Substitutions in a nanobody modelled against the chaperone IbpA

The starting design was a 122-residue nanobody that sat along several strands and loops of IbpA, an HSP20 family molecular chaperone from Armatimonas. All structures and outcomes described here are predictions from a structural model, plausible but untested by experiment.

Target sequence, possibly a single domain of the protein: MTRFTEEALRAFLDNQGGISRFWQPAADVHETDGELVIKLELAGATIETLSVTLSGDGRHLTVSGARGESPAERRLVCHQLEIYFGPFERTFEIPDDFRVEREGITATLKNGFLTIRLPERARVPTRSIPISQE

Starting nanobody: EVQVVESGGGLVQPGGSLRLSCAASGFTSTEYINNIGWYRQAPGNQHERVALIFRNGFALYPDSVKGRFTISRDNAKNTGYLQMNSLKSEDTAVYYCATMLARPYDELLLYWGQGTQVTVSS

Structure prediction before any mutation:
């Protein structure tokens, strides 16, 4: 009788077609004073397997990672598996009129939520700087 | 002050190899490099992630470079590496290293380097 490990079973189910290969975590996006805030629901994730990046044009923010299930128990029979463990990636479009300051992007994982804060870039001053060699 | 500095770019013939380095410094003893990513921006203004490595060594690659590029890291030196083999003209770009610094209370801060030019031409 052939038994599957939990990892092999999940890999097998992922390869059955008709199933998304990547989990997309639920997320809220909102603006507050001077920041764009993205909050993702990532129960069971740890910071060691999380990455946040911003595209070169500042228009897309991507959250990448993997969520692993602890293998503390040997499971003999799986009756129902609905919780996705494995790689995930989600890309968010930055509002067209929001100019992200690349320096200062933070992400904090707390209670299974990842909160990403993207500060808005300071606007160019409207007054010219005098031309002098200071 | 936290600094991220790329090196190792240059001119190379098609089919050749280059190794890029990404060195991070200026953080405190309670901070560490969580993940390292390599990104490129081609002259046609495309920005693309070409490799990502997590602290545990797991790595991700897009299909465009899989099998040709290898990301690695040396945690003791706070340095990441991108080995680029079988280079093609379409690999010509400015390559940027991005790192996330982990701080107490599960906070990650994103830093970028200034970029290093890679040119593949005969």
């Amino acid at each position: 009788m052939t038994r599957f490990t939990e990892e092999a079973l999940r890999a097998f189910l992922d390869n059955q077609g008709g199933i998304s290969r990547f989990w997309q975590p639920a997320a809220d996006v909102h603006e507050t004073d001077g920041e764009l805030v993205i909050k993702l629901e990532l129960a069971g994730a740890t910071i060691e397997t999380l990455s946040v990046t911003l595209s070169g044009d500042g228009r897309h923010l991507t959250v990448s990672g993997a969520r692993g299930e602890s293998p503390a128990e040997r499971r003999l029979v799986c009756h129902q598996l609905e919780i996705y463990f494995g790689p995930f990636e989600r890309t968010f479009e930055i509002p067209d009129d929001f100019r992200v300051e690349r320096e200062g992007i933070t992400a904090t994982l707390k209670n299974g939520f990842l909160t990403i804060r993207l500060p808005e870039r300071a606007r160019v001053p409207t007054r010219s700087i005098p031309i002098s060699q200071e | 002050e936290v600094q991220v500095v790329e090196s190792g770019g240059g001119l190379v013939q098609p089919g050749g190899s280059l190794r890029l380095s990404c060195a991070a410094s200026g953080f405190t003893s309670t901070e560490y490099i969580n993940n390292i990513g390599w990104y490129r921006q081609a002259p046609g203004n495309q920005h693309e992630r070409v490799a990502l490595i997590f602290r545990n060594g797991f790595a991700l690659y897009p299909d465009s470079v899989k099998g040709r590029f290898t990301i690695s890291r040396d945690n003791a030196k706070n340095t990441g590496y991108l080995q680029m083999n079988s280079l093609k003209s379409e690999d010509t770009a400015v390559y940027y290293c991005a790192t996330m610094l982990a701080r107490p209370y599960d906070e990650l801060l994103l830093y970028w380097g200034q970029g290093t030019q890679v040119t593949v031409s005969s």

Numbering runs sequentially along each chain rather than by an antibody scheme, and residues are the nanobody's unless marked as the target's. In CDR1, Asn34 and Asn35 hydrogen-bonded to the backbone at target Leu50, while CDR2 rested against target residues 49 to 51. In CDR3, Asp106, Leu108 and Leu110 paired backbone to backbone with target Leu109, Ala107 and Ile105. The framework also took part, with Arg49 forming a salt bridge to target Glu89.

The first variant was Arg55→Ile in CDR2, where arginine only grazed target Glu48. Computed binding went up. Isoleucine packed against that glutamate, suggesting that a compact nonpolar group fitted its carbon stem better than a long, flexible one. This became the best design so far.

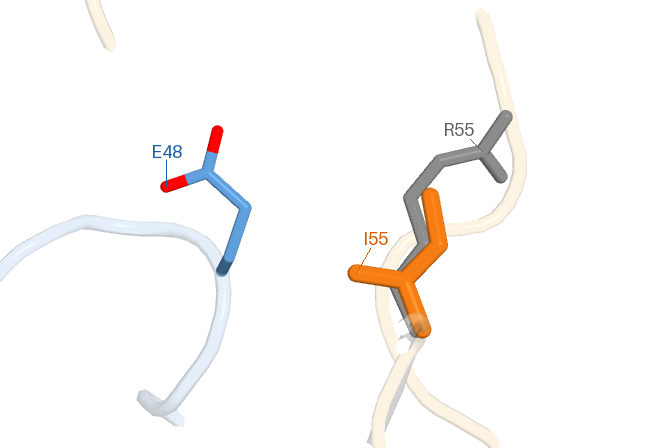
Arg55→Ile beside target Glu48, with the old side chain in gray, the new one in orange and the target in blue. The close-ups each come from a single predicted structure, whose polar contacts are dashed; the text follows the consensus of the predictions, so the two can differ.

Leu60→Gly removed a CDR2 side chain that had no lasting contact with the target. The substitution was expected to hurt greatly, and the model found no reliable placement for the nanobody. The contacts do not explain why.

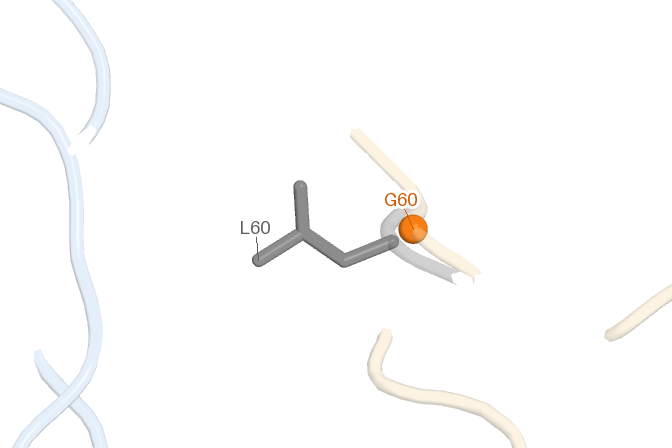
Leu60→Gly laid onto the earlier design's pose, with no target residue near enough to draw.

Next came Thr30→Ser + Leu52→Ile + Met100→Leu + Pro104→Ser. Leu52 in CDR2 had rested on target Ser51, and Met100 in CDR3 on target Ser51 and Val52, while the other two made no steady contact. By the model, this variant was far less likely to bind. Its position was uncertain, and the combination alone could not single out a cause.

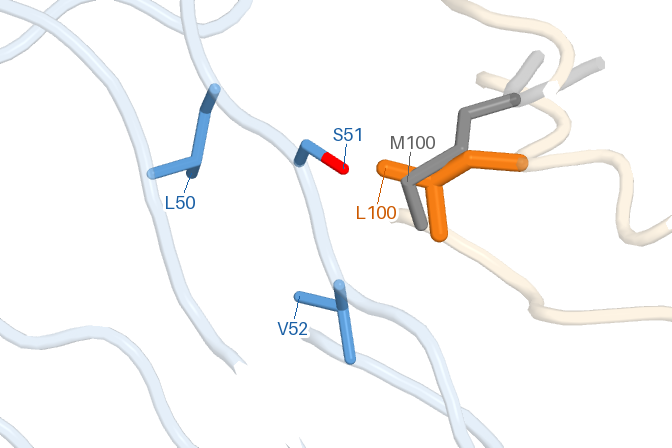
Met100→Leu with target Leu50, Ser51 and Val52.

Leu52→Ile was then made alone, changing the side chain against target Ser51. Computed binding fell sharply, again without a dependable pose, so this substitution could have accounted for the preceding loss. Isoleucine branches closer to the backbone than leucine, and the site probably depended on leucine's shape.

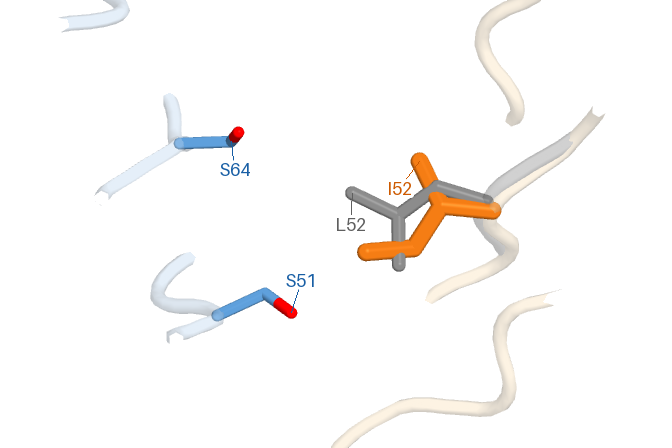
Leu52→Ile laid onto the earlier design's pose, near target Ser51 and Ser64.

Tyr32→Phe + Phe54→Ser + Leu108→Phe + Leu109→Gln spanned all three CDRs. Phe54 had packed against target Thr49 and Leu50, and Leu108 against target Ile47 and Leu50, whereas Tyr32 and Leu109 made only glancing contacts. The set was computed to be strongly unfavorable and gave no convincing complex. Losing one ring or crowding in another may have disrupted packing, but neither was tested alone.

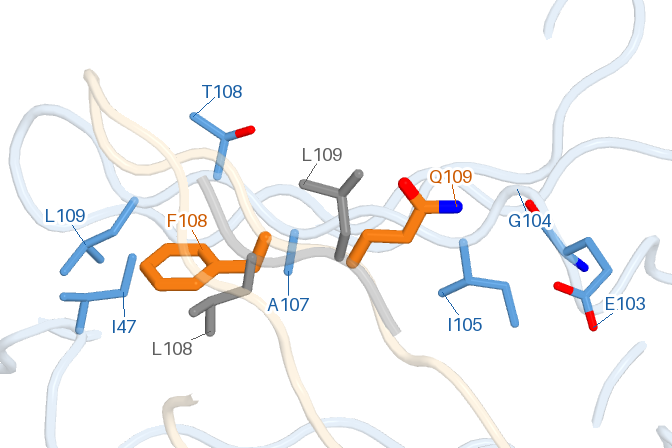
Leu108→Phe + Leu109→Gln laid onto the earlier design's pose, near target Ile47, Ile105, Ala107 and Leu109.

Leu110→Asn altered a CDR3 residue that both packed against target Ile105 and bonded to its backbone. Computed binding dropped steeply, and the nanobody could not be placed with confidence. A polar amide was probably a poor partner for this nonpolar patch.

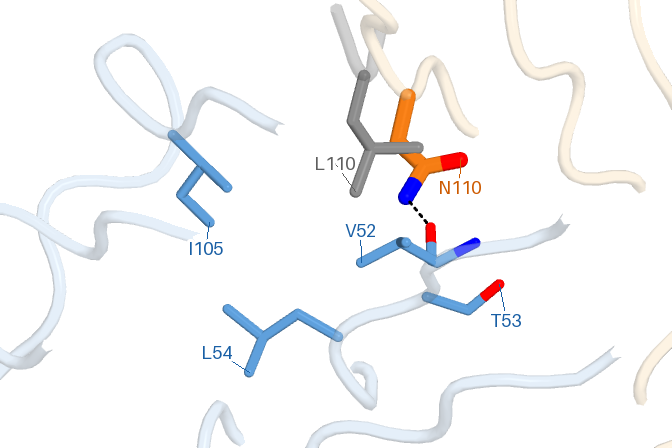
Leu110→Asn with target Val52, Thr53, Leu54 and Ile105.

Met100→Asn replaced the CDR3 methionine lying on target Ser51 and Val52. This was expected to help greatly. Asparagine still touched target Val52 and now hydrogen-bonded to its backbone, so a short polar group likely satisfied an exposed strand edge. Nearby contacts shifted, and Leu110 lost its backbone bond to target Ile105. The best design so far now carried Ile55 and Asn100.

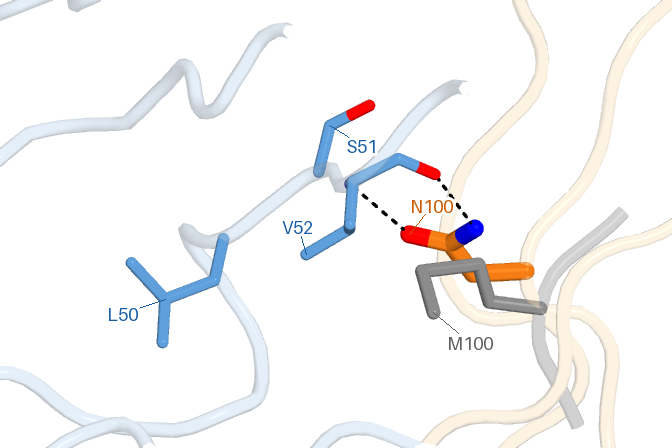
Met100→Asn with target Leu50, Ser51 and Val52.

In Ile36→Met + Ile55→Arg + Leu60→Gly + Tyr61→Ser, one CDR1 and three CDR2 positions changed, of which only Ile55 had a steady partner, target Glu48. The model rated this variant more likely to bind. The restored Arg55 lost that contact and Met36 made none, but the Gly60 backbone hydrogen-bonded to target Gln16, and Ser61 brushed target Leu13 and Gln16. Arg49 also reached target Gln16, and Leu52 met target Phe12.

Smaller residues may have let CDR2 approach the target's helix, although no single substitution can take the credit. Gly60 had been very unfavorable alone, so its effect apparently depended on the surrounding sequence. All four substitutions passed into the best design so far.

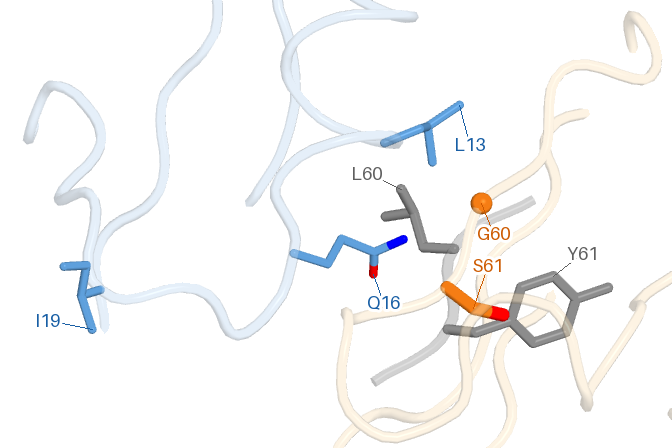
Leu60→Gly + Tyr61→Ser with target Leu13, Gln16 and Ile19.

Glu107→Gly removed a CDR3 side chain that lay against target Thr106. Computed binding went far down. Glycine only skimmed target Ile47 and Ala107, and neighboring Asp106 stopped packing against target Ile47. Lost packing and added flexibility probably loosened this paired stretch of backbone.

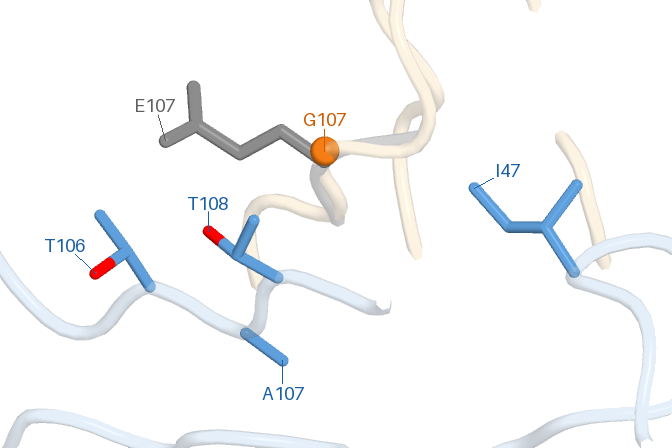
Glu107→Gly with target Ile47, Thr106, Ala107 and Thr108.

Asp106→Gln changed the adjacent residue, which touched target Ile47 and Leu109 and paired with the latter's backbone. Computed binding was essentially unchanged, and Asp106 stayed. Glutamine kept those contacts and added a hydrogen bond to the backbone of target Ile47. Losses elsewhere, including the bond from framework Tyr39 to target Thr53, may have offset the gain.

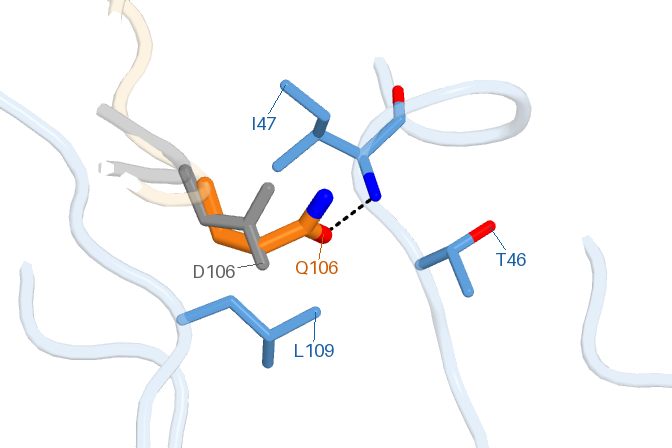
Asp106→Gln with target Thr46, Ile47 and Leu109.

Leu52→Ile + Ala59→Thr + Ser61→Tyr + Pro104→Gly followed. Leu52 by now packed against target Phe12, Leu13 and Ser51, while Ala59 and Ser61 grazed target Leu13 and Pro104 had no steady partner. The combination was computed to be unfavorable. All four new residues made only faint contacts, and despite some gains elsewhere, framework Pro62 and Lyn66 lost their contacts with target Gln16 and Asp14. Poorer packing at position 52 would agree with the isolated Leu52→Ile result, though the other substitutions may have contributed.

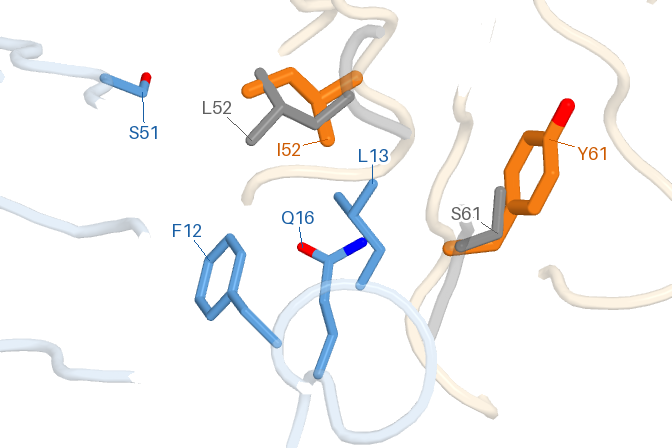
Leu52→Ile + Ser61→Tyr with target Phe12, Leu13, Gln16 and Ser51.

Ser61→Asn modified a CDR2 residue in light contact with target Leu13 and Gln16. It was expected neither to help nor to hurt, and was not kept. Asparagine touched the same pair just as lightly, apparently finding no partner for its amide.

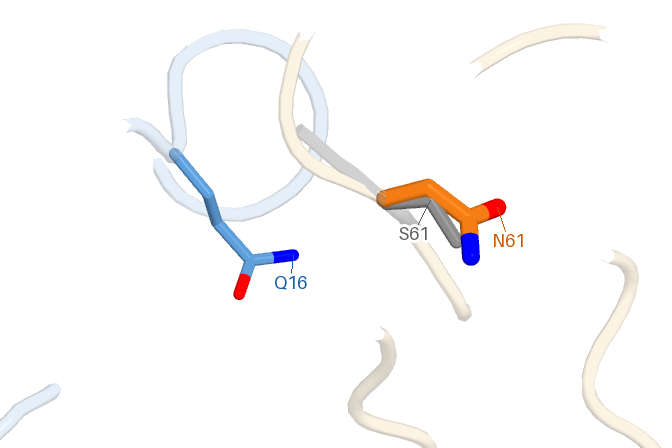
Ser61→Asn beside target Gln16.

Ser61→Met put a longer, nonpolar side chain in place of the same loosely engaged serine. Computed binding held level, so serine remained. Methionine also only brushed target Leu13 and Gln16, suggesting a tolerant position at the rim of the interface.

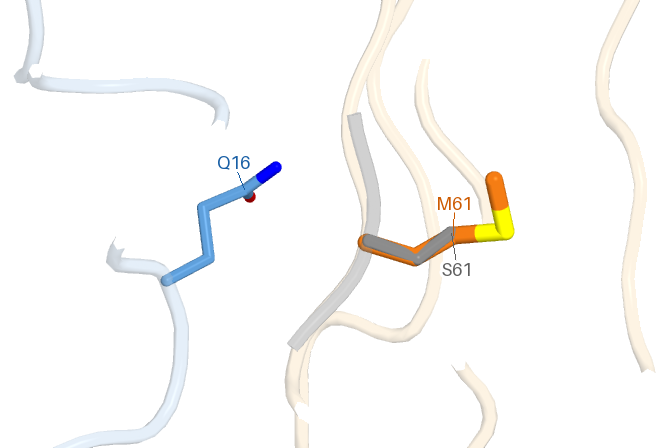
Ser61→Met beside target Gln16.

Leu109→Val shortened a CDR3 side chain that just reached target Ile105 and Thr106. By the model, the variant was about as likely to bind, and it was not adopted. Valine made the same slight contacts while others nearby rearranged, so this side chain probably contributed little.

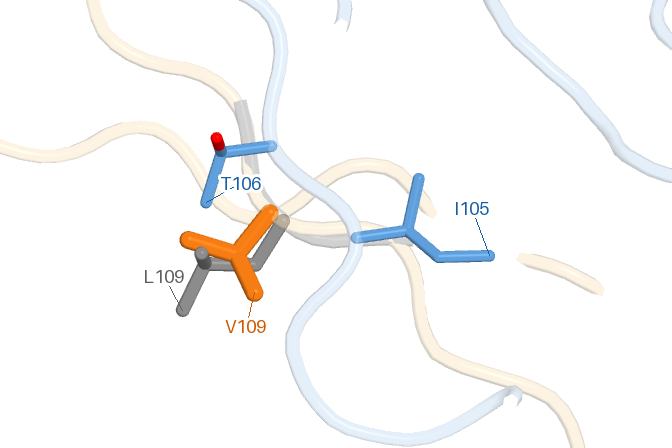
Leu109→Val with target Ile105 and Thr106.

Leu110→Ile reshaped the side chain then resting on target Val52, Thr53 and Ile105. The change was computed to be neutral, and leucine was retained. Isoleucine packed against target Val52, Ile105 and Thr106 and regained the backbone bond to target Ile105. Together with the asparagine variant, this suggested that nonpolar character mattered more here than exact branching.

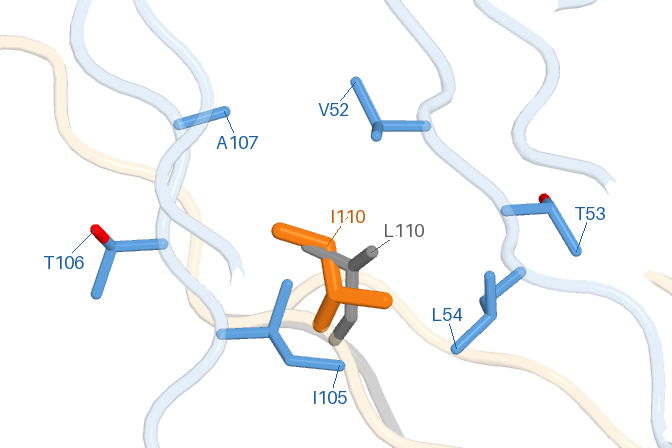
Leu110→Ile with target Val52, Thr53, Ile105 and Thr106.

Ala59→Ser added a hydroxyl to a CDR2 residue that grazed target Leu13. Computed binding hardly moved, and alanine stayed. Serine made only marginal contact with target Arg10 and Leu13, probably too little to matter.

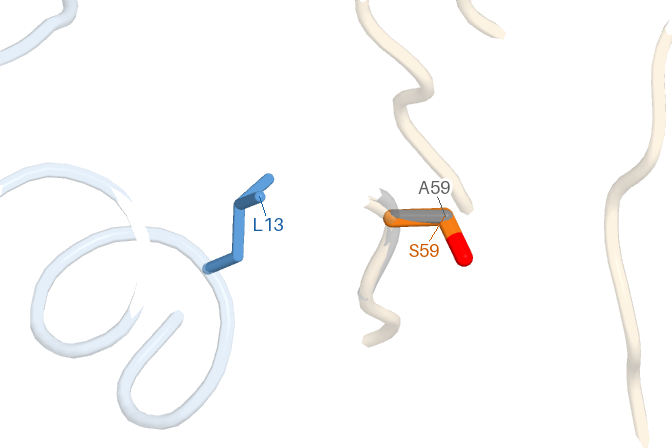
Ala59→Ser beside target Leu13.

Leu52→Trp enlarged the CDR2 side chain set among target Phe12, Leu13 and Ser51. It was expected to hurt severely. Tryptophan touched target Leu13, Ser51 and Thr53, and Arg49 gained contacts, but Asn34 lost its bond to the backbone of target Leu50 and Asn35 let go of target Ser51. The bulky ring likely pushed CDR1 away from the strand, another sign that this site was selective for shape.

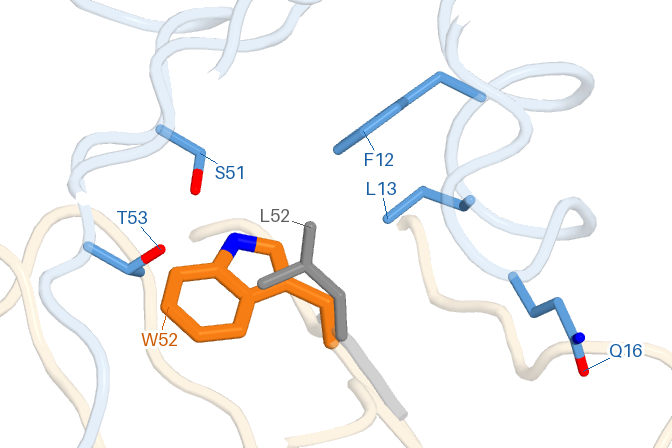
Leu52→Trp with target Phe12, Leu13, Gln16, Ser51 and Thr53.

The best design overall differed from the start by Ile36→Met + Leu60→Gly + Tyr61→Ser + Met100→Asn, with position 55 back to arginine. Its computed binding was far above that of the start, and its interface was predicted with confidence.

Final nanobody: EVQVVESGGGLVQPGGSLRLSCAASGFTSTEYINNMGWYRQAPGNQHERVALIFRNGFAGSPDSVKGRFTISRDNAKNTGYLQMNSLKSEDTAVYYCATNLARPYDELLLYWGQGTQVTVSS

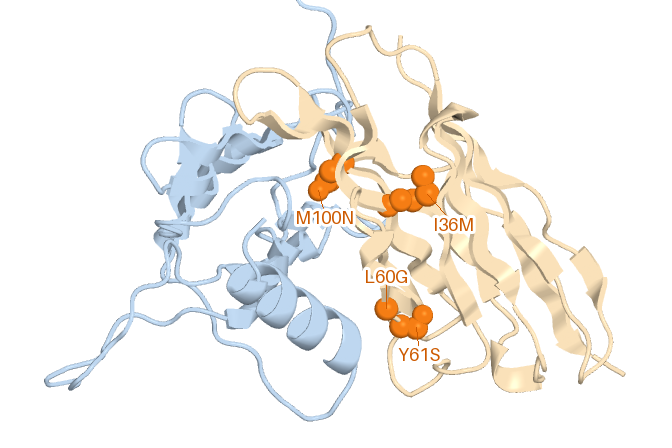
The whole final complex, with the target in pale blue, the nanobody in pale orange and side chains that differ from the start as orange spheres.

Against this target, the predictions favor a binder that satisfies exposed backbone. Asn34, Asn35 and Asn100 supplied short amides to the stretch from target Ile47 to Val52, with Asn100 giving the clearest single gain. CDR3 residues 106 to 110 lay along target residues 105 to 109, where the model favored keeping Glu107 and a nonpolar leucine or isoleucine at 110. Leu52, Phe54 and Phe58 packed against the target's helix, and Gly60 reached target Gln16, though it was favorable only alongside other substitutions. Framework Tyr39, Arg49 and Trp112 extended the interface but were never varied.

The predictions argue against isoleucine or tryptophan at 52, glycine at 107 and asparagine at 110, and suggest caution with Phe54 and Leu108. Positions 59, 61, 106 and 109 tolerated the single substitutions tried, with no computed gain.